Substitutions in a nanobody against a fungal S9 peptidase

The target is a peptidase S9 prolyl oligopeptidase catalytic domain-containing protein from Mucoraceae.

Target sequence: MIPRNILKTANSKLTFAYRAPPTATAAVTVCFIPGFRSDFTASNKADYIFEFAVEHQLGFLSWNHSRHGSVVDWYRDGLELIEKHPVDYIVGASMGLWIALLISRAVPVKGIVGIGGGVDFTERWLREQVPSECLSDRENVWRKPSAYDGSGYYDIRIDFLLNSRPALLLTKPQAVFKCPQVQLIHGANDYDAPIDTARQLYKYLLKHRVGKVSLIEVVDGDHRLSRSQDLALVGQTLQNIIAF

Starting nanobody, numbered sequentially along the chain: DVQLVESGGGLVQAGGSLRVSCAASGRNSLIASMGWFRQAPGKEREFVAAITYFGGRTYYADSVKGRFTISRDSAKNTVYLQMNSLKPEDTAVYYCAAADSSDTEIITNPSYMDYWGQGTQVTVSS

Structure prediction before any mutation:
């Protein structure tokens, strides 16, 4: 079971877990960043990465995003936590990949692995899915259908979408990611973040000269990539990056 | 939205010292570095100094190295430029700038800055 702590950042309290690297010599820490409205304490992916860290004598860091923030706030919270607990490799699930890439513009990391990664989706929702009547007041709430929530819906404030605009990644013309390698693992049957969005991100990262960029398309994979064979692929990918 | 506000410019005699400051405001910000550029009459805007938020690394143009010192107060979200041994050729409008990157190729290039202040005049008399 992943141990849990609470860190108070400038604007929020975060539930986080930290495991110091077991040895001081050549210490390596792996970070797991969960997706939108995810809980790392109840995540098969987070559990797998924690167990991977224990097995390979690595440190581990993960946290839940604050409930009331925007993507900008979640990026800032992550930076404060990494300042206290430096990380070498980041595994980002869905929105967690977006946060990882933003972090790498400010902080050098040795590698990033994306699992069903999703960037810029807040703007896509705002422009393509939010009913126009919701847009009249930034405090309005959009009830978005969701297969992942027991109620069948996520309640999403319009100000969350608007306040996330500064974090939009793909429209920034001059970006440098201080990360020598990014490995994207994406399901061909991902209907929440369609495979074309992964291919677009792959091309964007190549254009911005990330040293090594790969995209592994899992033919029968879904958005979650939580089958045992999916997690084994994630573990092998992470082991290959760290072995360098 | 991010705003950068400079203060502390003025007139000083050659050999003197001056300190300028820049306060950043705005809560939806990905700023990872802040710095100073300057523009003398008839010249292009040129890099002076920068500091990164993570790690506090500093960078200087050759023309000011050893005379100018950049520093940051993270609690006040403010950057300072201490200018010593000032020369008449240091006369310029000094602009605070910020970028959403800590990369050297971005933070030293005026074309890649994400935010700009309004500028403060520094005049060094002989």

All structures and binding outcomes here are computed predictions, and none has been measured.

Q: The first candidate is Y112R. In the nanobody's CDR3, Tyr112 rests against Gln174, in a loop of the target. How does arginine compare?

A: It scores above the starting design. Arg112 still lies against Gln174 and now hydrogen-bonds to both its side chain and its backbone, while the backbone of the nanobody's Asp100 gains a hydrogen bond to the target's Arg105. A long, flexible hydrogen-bond donor probably suits this polar site better than a ring does. This candidate becomes the working design.

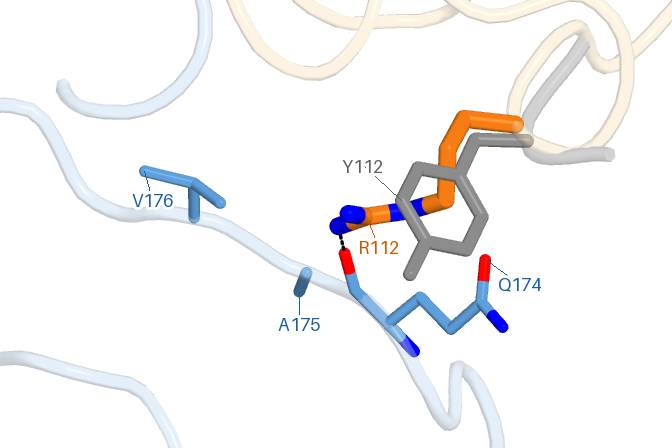
Y112R beside the target's Gln174, Ala175 and Val176, with the old side chain gray, the new one orange and target residues blue. The close-ups each come from a single predicted structure, whose polar contacts are dashed; the discussion ignores those that don't recur across predictions.

Q: In CDR3, Ser101 hydrogen-bonds to the backbone of the target's Arg105, and Arg112 bonds to Gln174. What comes of S101H/R112Q?

A: The pair scores below the working design and is dropped. His101 touches the target's Arg105, Gln174 and Val176, and Gln112 touches Gln174, but neither keeps the earlier hydrogen bonds. The nanobody's Ser102 also loses its packing against Ala106, and Asp114 its salt bridge to Lys172. Trading polar bonds for simple contact may be the cost, though the substitutions cannot be judged separately.

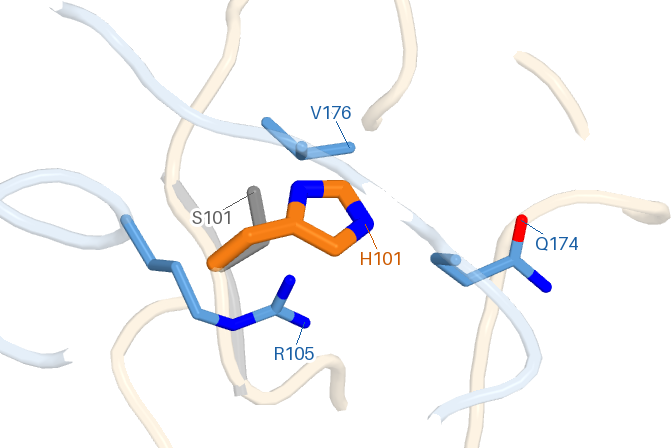
S101H with the target's Arg105, Gln174 and Val176.

Q: Ser29 in CDR1 only grazes the target's helical residues Val72 and Arg76. What does S29T do?

A: It scores level with the working design and is not kept. Thr29 is just as loosely engaged, so its extra methyl group seems to find little to do. Elsewhere, a salt bridge between the nanobody's Asp100 and the target's Arg105 disappears at no evident cost.

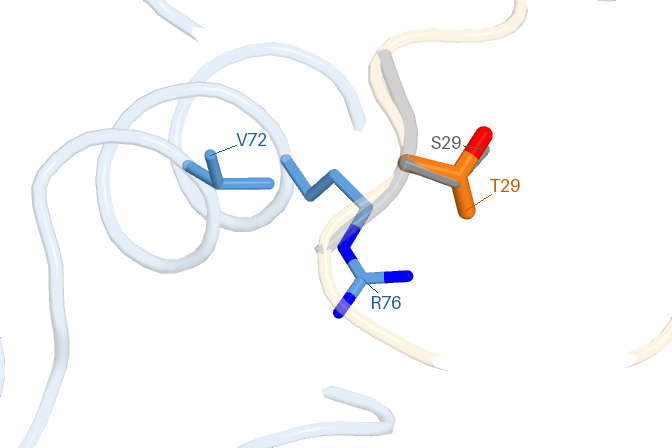
S29T near the target's Val72 and Arg76.

Q: S101N changes only the CDR3 serine that bonds to the backbone of the target's Arg105. How does it fare?

A: This candidate scores above the working design and replaces it. Asn101 leans on Arg105 and hydrogen-bonds to the backbone of the target's Val176, although Asp100 gives up its salt bridge to Arg105. The amide appears to have the right reach to link the helix carrying Arg105 with the neighboring loop.

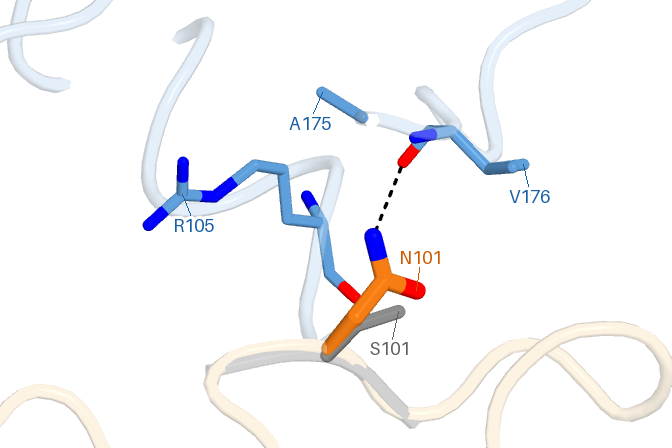
S101N among the target's Arg105, Ala175 and Val176.

Q: E105D/D114Y alters two CDR3 acids. The nanobody's Glu105 has no lasting contact with the target, while Asp114 forms a salt bridge with Lys172. Where does this candidate land?

A: Below the working design, which stays as it is. Asp105 remains unengaged. Tyr114 exchanges the salt bridge for a hydrogen bond to the target's Arg105 and contact with Pro173 and Gln174. Nearby, Asp100 swaps its backbone hydrogen bond to Arg105 for a salt bridge, and Ile106 reaches Gln174, but Arg112 loses its bond to the Gln174 backbone. The ring may unsettle this polar network, although Asp105 could also contribute.

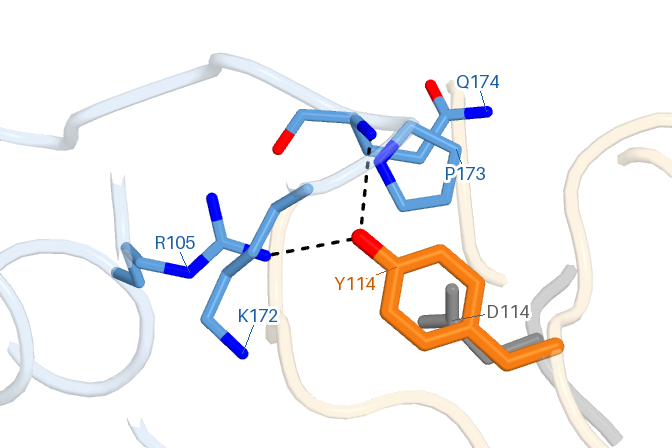
D114Y with the target's Arg105, Lys172, Pro173 and Gln174.

Q: Asn101 in CDR3 touches the target's Arg105 and bonds to the Val176 backbone. What happens with N101Y?

A: Tyrosine scores below asparagine, so Asn101 stays. The ring lies against the target's Arg105, Ala175 and Val176, and Asp100 regains its salt bridge to Arg105, but the bond to the Val176 backbone is gone. As the histidine candidate also suggested, position 101 seems better served by a compact group that bonds to the target's backbone than by a ring.

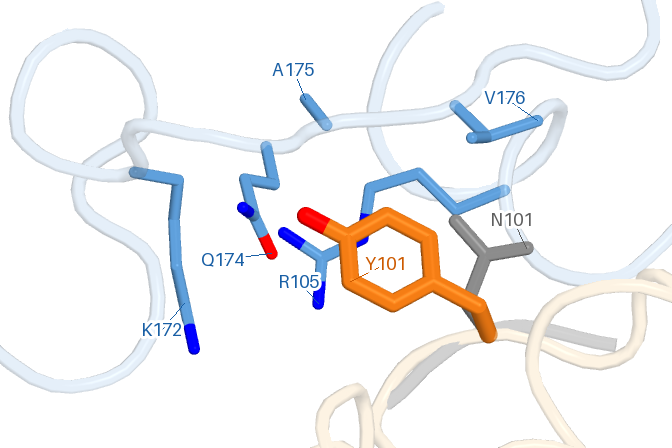
N101Y with the target's Arg105, Lys172, Gln174, Ala175 and Val176.

Q: Ser102 in CDR3 makes a backbone-to-backbone hydrogen bond with the target's Arg105. It also nestles against Ala106 and hydrogen-bonds to that residue's backbone and to Lys178. How does S102D compare?

A: It scores far below the working design and is discarded. The prediction finds no reliable placement for the nanobody, so the new contacts are unknown. A likely explanation is that serine's hydroxyl donates a hydrogen bond to a backbone carbonyl, which aspartate cannot do. A larger, charged group would be hard to accommodate there, even with a lysine nearby.

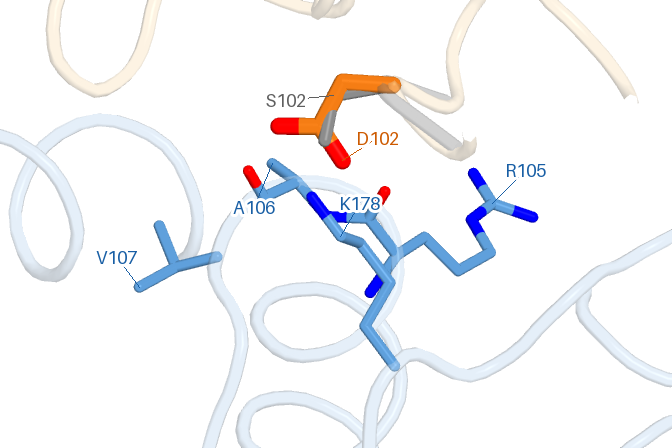
S102D, laid onto the working design's pose, with the target's Arg105, Ala106, Val107 and Lys178.

Q: In CDR2, Phe54 sits against the target's Glu83 and Val107, while Gly55 makes no consistent contact. What is the effect of F54Y/G55R?

A: Together they score above the working design, and both are carried forward. Tyr54 keeps the old contacts and extends to the target's Ile82 and Pro108. Arg55 hydrogen-bonds through its own backbone to Glu83 and also bonds to that residue's backbone. Broader packing and new bonds to the helix could both help, and neither substitution can take the credit alone.

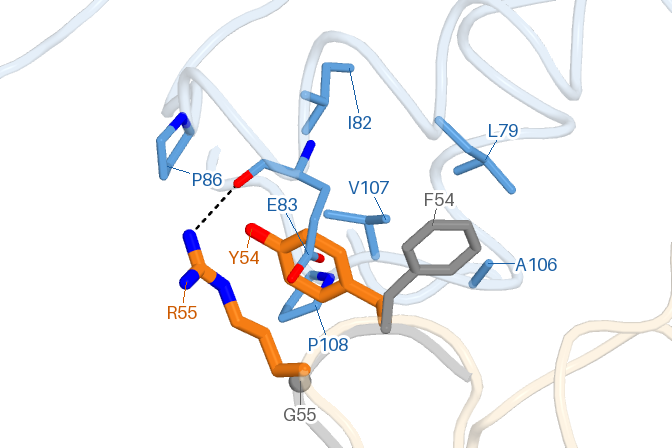
F54Y/G55R with the target's Leu79, Ile82, Glu83, Pro86, Ala106, Val107 and Pro108.

Q: The nanobody's Ile106, in CDR3, makes a hydrophobic contact with the target's Val176. How does its isomer do in I106L?

A: The candidate scores below the working design and is set aside. Leu106 still meets Val176, while over in CDR2, Arg55 loses its bond to the Glu83 backbone. Isoleucine's branching may fit or support the loop better, but the contacts give no clear explanation.

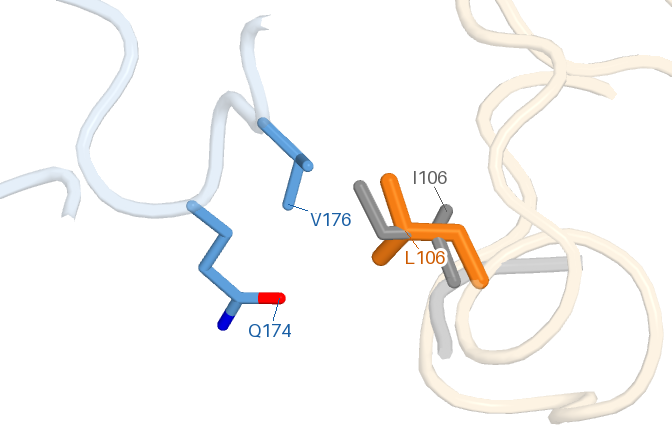
I106L beside the target's Gln174 and Val176.

Q: E105Y puts a ring in place of the CDR3 glutamate that stays clear of the target. What is the result?

A: The score is about unchanged, and Glu105 remains. Tyr105 reaches the target's Val176 and Arg209, and the nanobody's Asp103 now touches Lys178. However, Arg55 and Arg112 lose their bonds to the backbones of Glu83 and Gln174, respectively. The gains and losses may simply cancel.

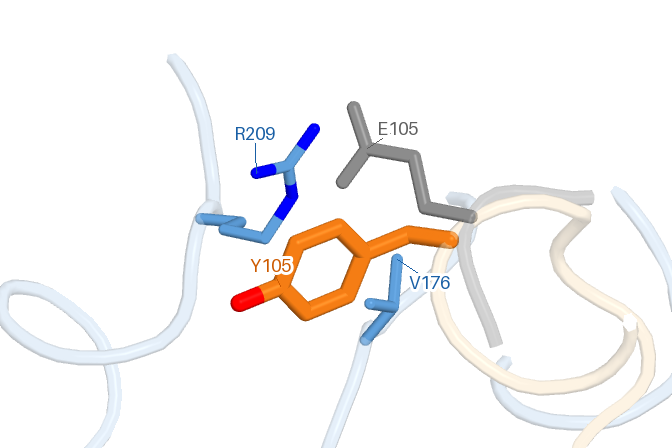
E105Y with the target's Val176 and Arg209.

Q: Asp103 in CDR3 lies against the target's Val176. What follows when D103E lengthens it by a methylene group?

A: Glutamate scores below aspartate and is not adopted. It touches the same valine and gains no new partner. The contacts do not account for the drop, though a longer side chain may be more costly to hold in place.

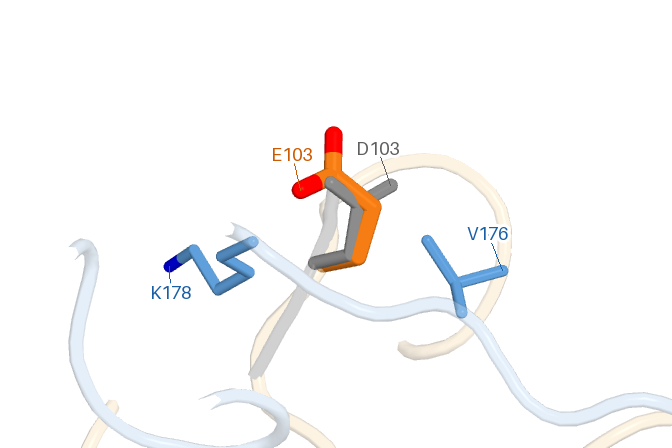
D103E near the target's Val176 and Lys178.

Q: Arg27 in CDR1 just brushes Asp73 on a target helix. How does the charge reversal R27D turn out?

A: It scores below the working design, so Arg27 is retained. Asp27 has no persistent contact with the target, and Arg55 loses its bond to the Glu83 backbone. Because charges act over a distance, replacing attraction to Asp73 with repulsion could matter even where direct contact is slight.

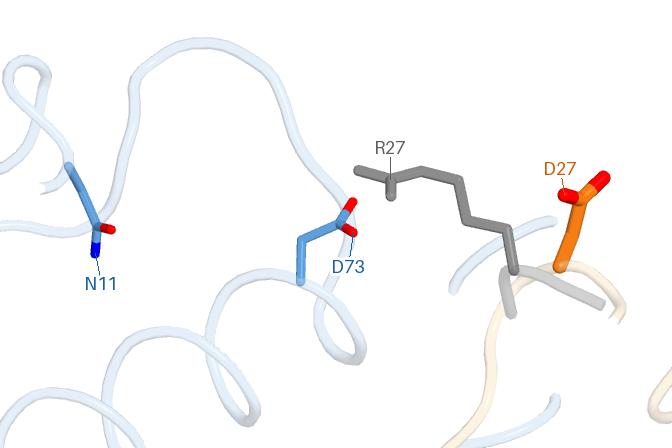
R27D with the target's Asn11 and Asp73.

Q: N28D/S33A changes two CDR1 residues. In the working design, Asn28 lightly touches the target's Val72, Asn163 and Pro166, and Ser33 has no regular partner on the target. How does the pair do?

A: It scores on a par with the working design and is not taken up. Asp28 skims Val72 and Arg76, and Ala33 makes no lasting contact. The backbone of the nanobody's Ser29 gains a bond to Arg76, and Ile106 reaches Gln174. Meanwhile, Asp100 and Asp114 lose their salt bridges to Lys172, and Arg112 its bond to the Gln174 backbone. Either these shifts offset each other or those links are individually modest.

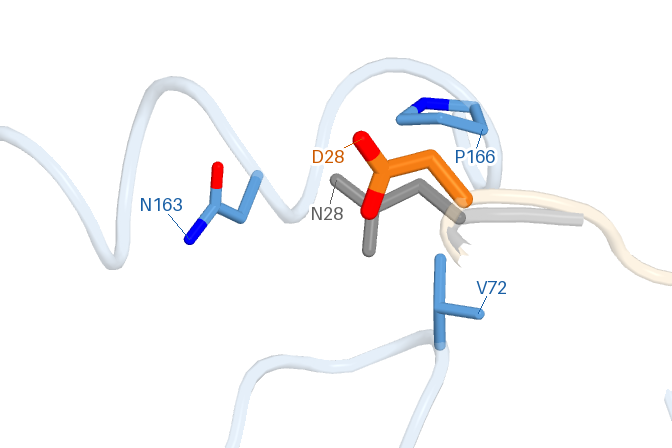
N28D near the target's Val72, Asn163 and Pro166.

Q: Asp114 in CDR3 pairs with the target's Lys172. What does D114E, with the same charge on a longer side chain, bring?

A: Its score is much the same, and Asp114 stays. Glu114 only brushes the target's Arg105 and Gln174, and neither it nor Asp100 bridges to Lys172. The nanobody's Ile106 reaches Gln174, and Arg112 trades its bond to the Gln174 backbone for one made through its own backbone. The Lys172 salt bridges therefore seem dispensable, at least when other contacts rearrange.

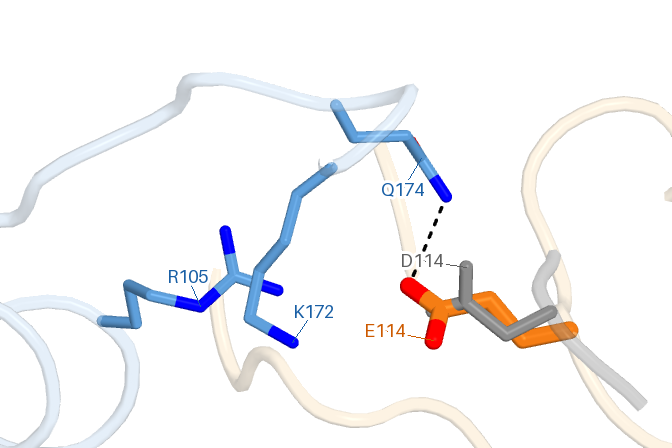
D114E with the target's Arg105, Lys172 and Gln174.

The best design overall carries F54Y/G55R/S101N/Y112R. It scores far above the starting nanobody, and its interface is predicted with confidence.

Final sequence: DVQLVESGGGLVQAGGSLRVSCAASGRNSLIASMGWFRQAPGKEREFVAAITYYRGRTYYADSVKGRFTISRDSAKNTVYLQMNSLKPEDTAVYYCAAADNSDTEIITNPSRMDYWGQGTQVTVSS

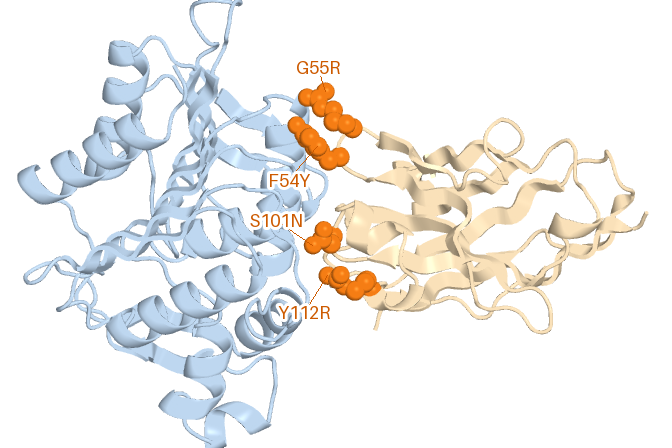
The whole final complex, with the target pale blue, the nanobody pale orange and the side chains that differ from the start as orange spheres.

Against this target, the predictions favor a CDR3 that hydrogen-bonds to the backbone around the target's Arg105, Ala106, Gln174 and Val176. That calls for a small hydroxyl at nanobody position 102, a compact amide at 101 and a long donor such as arginine at 112. Beside the target's Val176, Asp103 and Ile106 are each preferred to the close relative tried. Asp100 and Asp114 pair with the target's Lys172, though those salt bridges look less important.

In CDR2, the predictions favor Tyr54 and Arg55 as a pair, around the target's Glu83. In CDR1, they favor arginine over aspartate at position 27. Leu30 fills a largely hydrophobic patch formed by the target's Val72, Tyr75, Leu102, Pro166 and Ala167, and Ala32 meets Ala106, but neither nanobody position was varied.

The clearest thing to avoid is aspartate at nanobody position 102. More generally, the predictions disfavor a ring at 101 and give little reward for extra contact that comes at the expense of hydrogen bonds to the target's backbone.